Replacements in a minibinder against a NUDIX domain-containing protein

The target was a NUDIX domain-containing protein from Streptomycetaceae.

Target sequence: MTTPQREAARVIVMDDADRILLLRYDENGGFWATPGGSLDLGEDHDTAARRELREELGVDDVEMGPQLAERSQVHHVGGRPAHQVERYYLARIDPAAVDPARATQPDGIGVRRWWTLDELRATDQTVYPVGLASLITDVLAHGVPQRPVVLAG

Starting binder: MKRLTPKEFIKELEKKIEENPDLTIFEIQEMKDRYMVEQLGDEGTKEEYVEVRYLMKRLMYRLMMQ

All structures and binding outcomes here were predicted by computation, and none was measured.

Trial 1. The starting design, the first incumbent, received I25V, Y61W and M65F. Its I25 had touched target V77 and A82, and M65 target N28, F31 and Y128. Y61, on helix 3, had hydrogen-bonded to target R10 and lain against Y25, E27 and F31. Relative to the incumbent, predicted binding was worse, so the replacements were dropped. W61 reached further across the target but lost the R10 bond, and F65 lost target F31; either loss may have mattered.

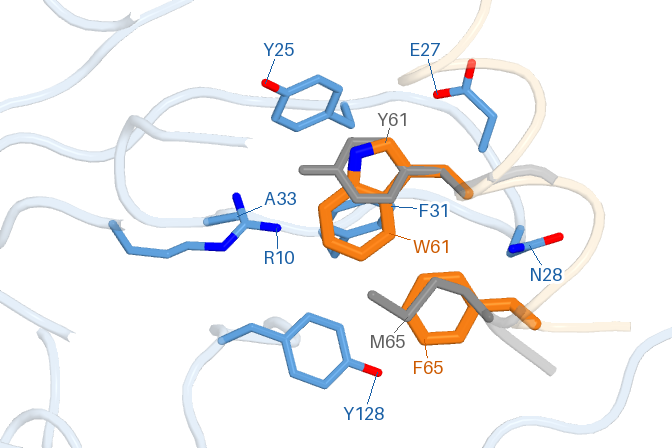
Y61W and M65F near target R10, F31 and Y128, with old side chains gray, new ones orange and target residues blue. Dashes in these pictures mark polar contacts in a single prediction; the description keeps to bonds found in a majority of the models.

Trial 2. R58Y and R62N replaced helix 3 arginines that touched target E27, R58 through a salt bridge. Predicted binding went far down. No reliable bound arrangement emerged, though removing positive charge beside that glutamate was a plausible cause.

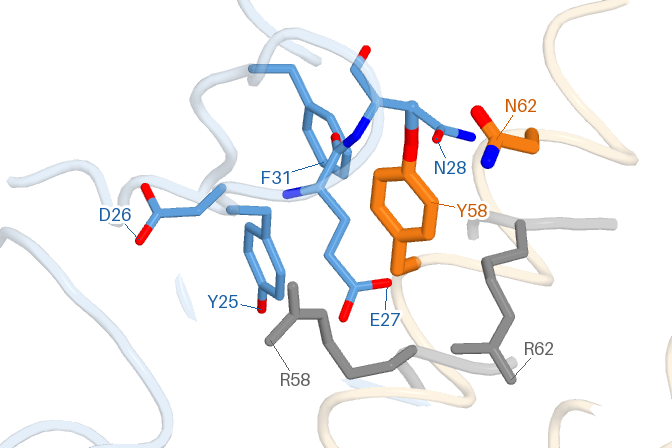
R58Y and R62N near target Y25, E27 and N28.

Trial 3. I25L, F26Y and Y61K changed the contacts with target V77, P4 and R10, respectively. The target was predicted to be held far more weakly. K61 put a positive charge beside target R10, probably exchanging a hydrogen bond for repulsion.

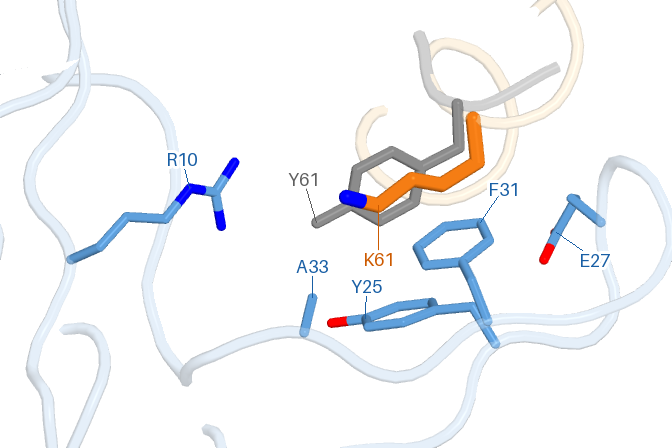
Y61K near target R10, Y25 and F31.

Trial 4. E51D shortened a side chain resting on target P106, and R58A removed the bridge to target E27. The modelled grip was far worse, and the binder could not be placed with confidence. As in trial 2, losing R58 was a suspect.

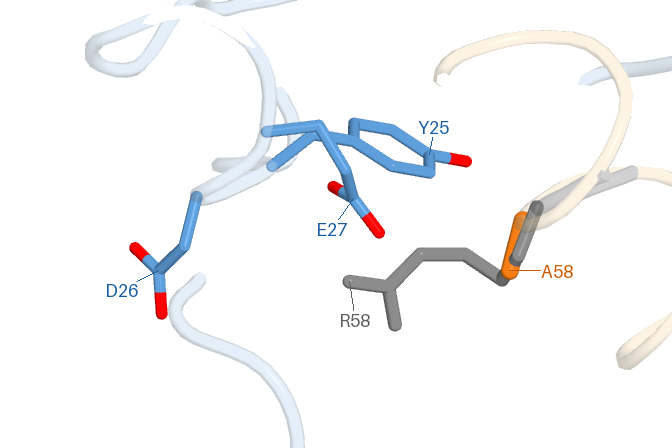
R58A near target Y25, D26 and E27.

Trial 5. T24W, K32E and V50Y came together. T24 had grazed target R80, K32 had paired with target D40, and V50 had sat against target E55, T104 and Q105. The set made the binder less sticky in the prediction. W24 and Y50 found new contacts, but E32 had no stable partner, presumably because D40 repelled it.

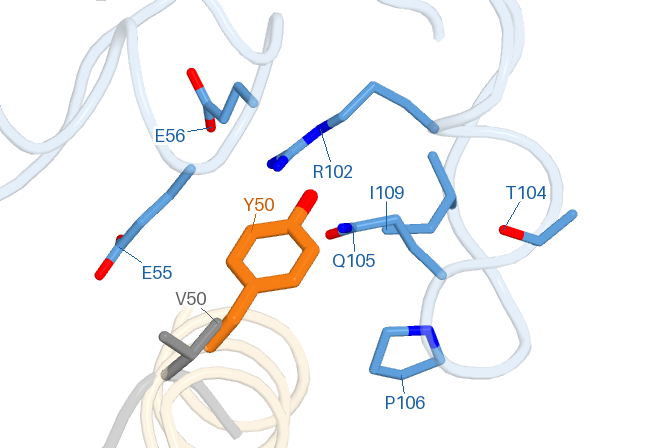
V50Y near target E55, E56 and P106.

Trial 6. V50M enlarged the valine beside target T104, and R58K replaced the arginine lying on target Y25 and E27. Carrying both, the binder was predicted to bind far worse than the incumbent. K58 kept the salt bridge but lost Y25, suggesting that charge alone was insufficient, although M50 also lost target Q105.

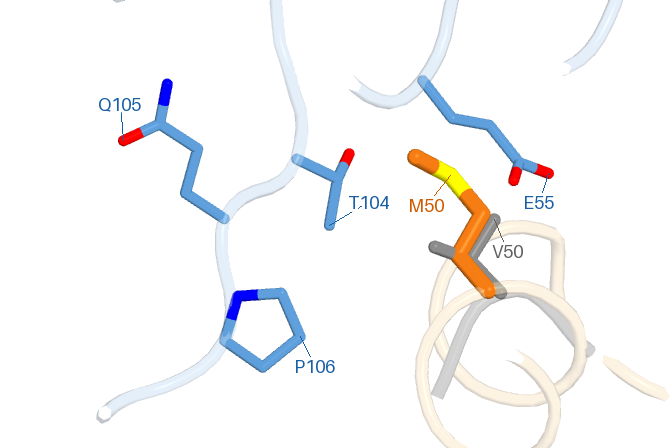
V50M near target E55, T104 and Q105.

Trial 7. Y54K and Y61H replaced helix 3 tyrosines, the first lying along target Q105, P106 and D107, the second bonded to target R10. Computed binding was worse than the incumbent's. K54 gained a salt bridge to target E56, which apparently did not repay the lost ring packing and R10 bond.

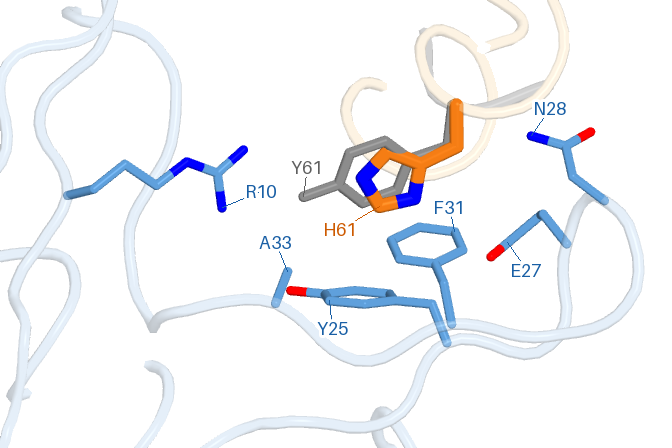
Y61H near target R10, Y25 and F31.

Trial 8. K57R and R62K exchanged basic residues. K57 had bridged target E52 and E56, touched Y25 and bonded to the G36 backbone; R62 had touched target E27. Expected binding went down. R57 kept the bridges and bonded to target Q105 but lost G36 and Y25, while K62 made little contact. Lysine's compact tip may have fitted position 57 better.

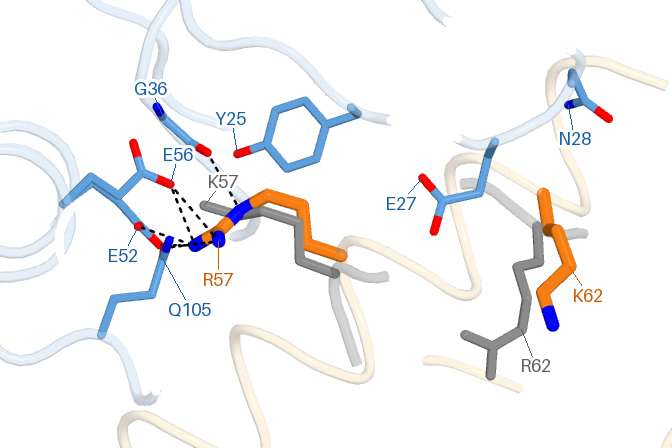
K57R and R62K near target E27, G36, E52 and E56.

Trial 9. L23S and L63P replaced leucines that brushed target V77, and E51Q neutralized the residue on target P106. The predicted hold on the target weakened. Q51 kept its contact, but binder R62 and M64 lost theirs, possibly because proline distorted the end of helix 3.

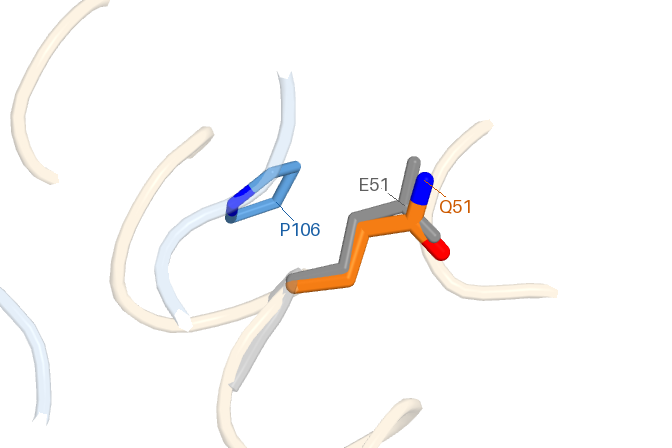
E51Q beside target P106.

Trial 10. V50Y, Y61A and M64H altered the valine by target T104, the tyrosine by target R10 and the methionine on target H75 and Q84. The modelled grip was worse. A61 lost target R10 and Y25, and H64 turned to target N28, probably leaving this end of the helix less well packed.

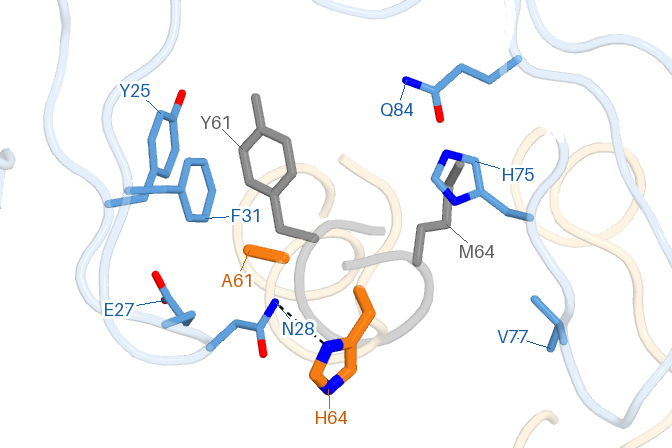
Y61A and M64H near target N28, F31 and H75.

Trial 11. P21R and D22Q changed the loop beside target G78 and R80, while Y61M removed the ring by target R10. The binder came out far less sticky in the prediction. R21 gained a backbone bond to G78, but M61 lost target R10 and E27. Losing the ring or proline's rigidity could have been responsible.

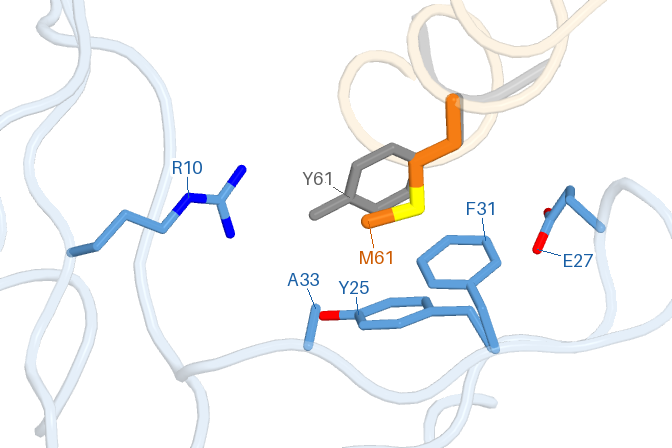
Y61M near target R10, Y25 and F31.

Trial 12. V50H and E51Y put rings at positions that had touched target T104 and P106. Carrying them, the binder was expected to bind far worse. H50 hydrogen-bonded to T104 and Y51 to target D107, so the contacts did not readily explain the drop.

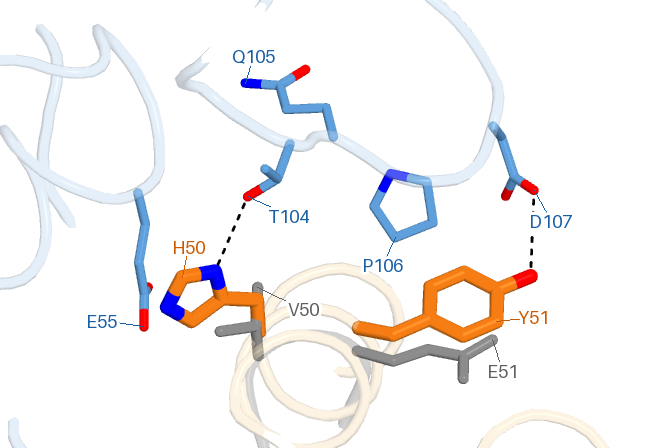
V50H and E51Y near target T104, P106 and D107.

Trial 13. R53Q replaced an arginine bridging target D40 and E55, and M64Y the methionine on target H75 and Q84. Against the incumbent, predicted binding was far worse. Q53 hydrogen-bonded to D40, probably a poor substitute for the salt bridges, and Y64 traded Q84 for target V77.

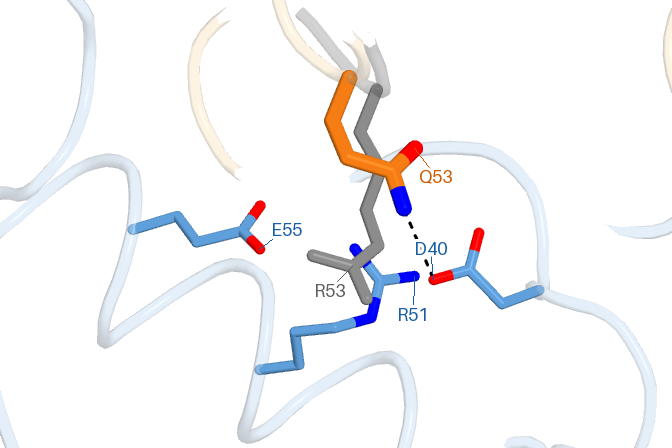
R53Q near target D40, R51 and E55.

Trial 14. L23F enlarged a loop residue skimming target V77, and Y61F removed the hydroxyl by target R10. Predicted binding stayed about level, and the incumbent remained. F61 lost the R10 bond but still lay against target Y25, E27 and F31, suggesting that the ring mattered more than the hydroxyl.

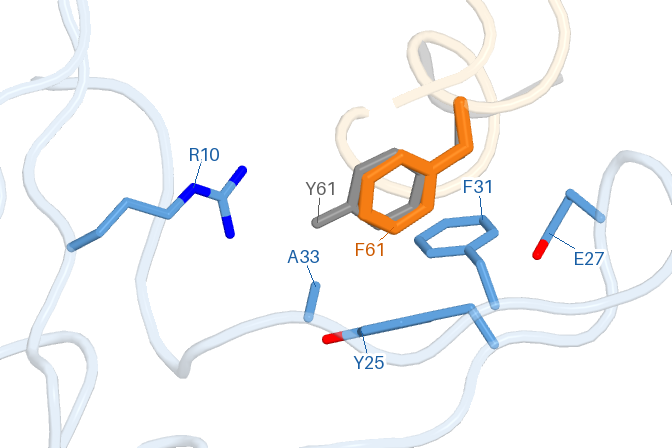
Y61F near target R10, Y25 and F31.

Trial 15. F26Y added a hydroxyl to a helix 2 ring that grazed target P4 and Q5, and M65G removed the side chain on target N28, F31 and Y128. The target was predicted to be held more tightly, and this design became the incumbent. Y26 hydrogen-bonded to the backbones of target P4 and H83, while G65 made little contact. Those bonds were the likelier benefit; in trial 3, F26Y had different companions and did not form them.

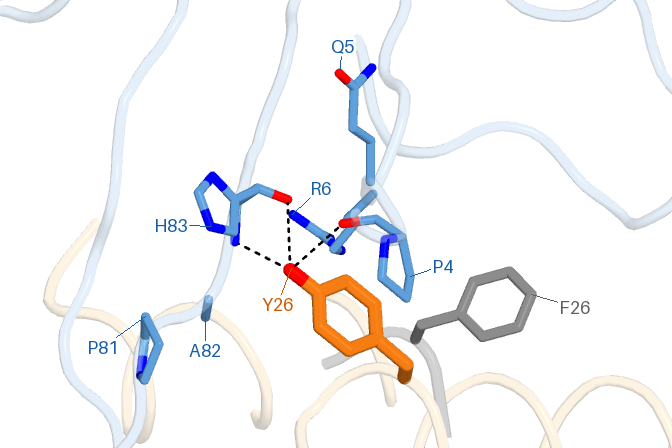
F26Y near target P4, Q5 and H83.

Trial 16. D22E and T24N changed loop residues touching target R80, and K32R the helix 2 partner of target D40. The modelled grip improved, and all three joined the incumbent. R32 kept the salt bridge and added hydrogen bonds to target S38 and the L39 backbone, as arginine's broad tip allows. Binder E27 also paired with target R80, and binder Q29 bonded to target R6, so the gain may have been shared.

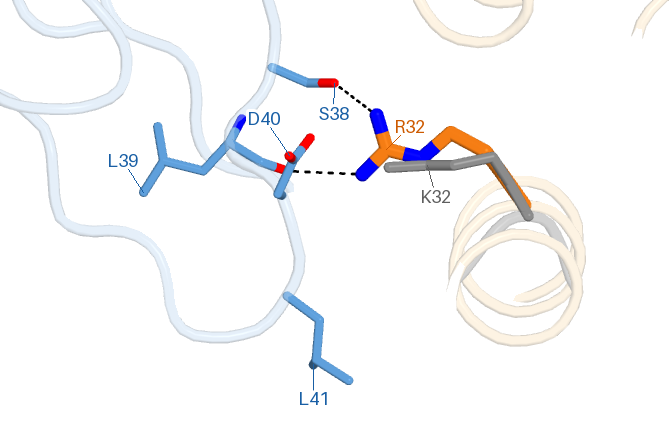
K32R near target S38, L39 and D40.

Trial 17. R32S, Y61T and M64T shortened the side chains meeting target D40, R10 and Q84, respectively. They rendered the binder far less sticky in the prediction than the new incumbent. Each of those contacts vanished, probably because small polar residues could not reach far enough.

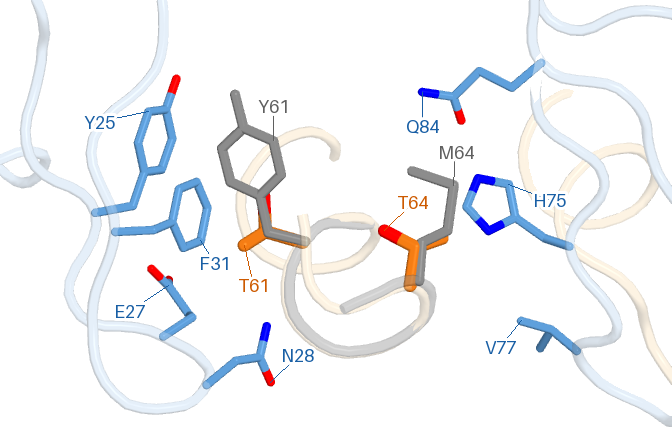
Y61T and M64T near target F31, H75 and Q84.

Trial 18. V50S replaced the valine on target E55, T104 and Q105, and M56H a residue with no stable target partner. Carrying both, the binder was predicted to bind much like the incumbent, which stayed. S50 lost Q105 but hydrogen-bonded to T104, perhaps an even trade, and H56 only brushed target R6.

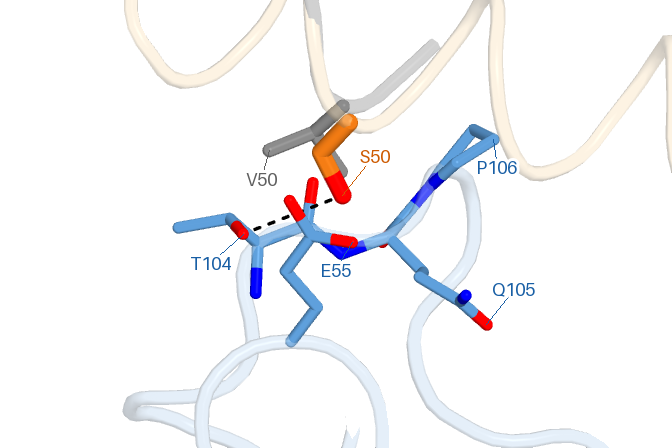
V50S near target E55, T104 and Q105.

The best design came from trial 16. It carried D22E, T24N, F26Y, K32R and M65G, and was predicted to bind far better than the start.

Final binder: MKRLTPKEFIKELEKKIEENPELNIYEIQEMRDRYMVEQLGDEGTKEEYVEVRYLMKRLMYRLMGQ

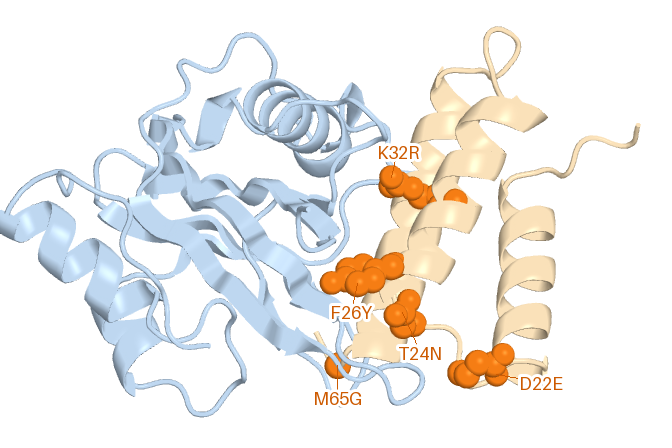
The final complex, with the target pale blue, the binder pale orange and side chains differing from the start as orange spheres.

Because replacements always came in groups, preferences at single positions remained inferences. On binder helix 3, the predictions favored basic residues facing the target's acids: R53 for D40 and E55, K57 for E52 and E56, and R58 for E27. They also favored keeping Y54 along target P106, tyrosine or phenylalanine at 61 against target Y25 and F31, M64 against target H75 and Q84, and a small residue at 50. On helix 2, they favored Y26 and R32, whose side chains hydrogen-bonded to the target's backbone.

The predictions went against designs with bulk at binder position 50, an acid or serine at 32, proline at 63, any tested substitute for R58, or any tested substitute for Y61 other than phenylalanine. Preserving a charge or adding a hydrogen bond was not always enough to preserve predicted binding.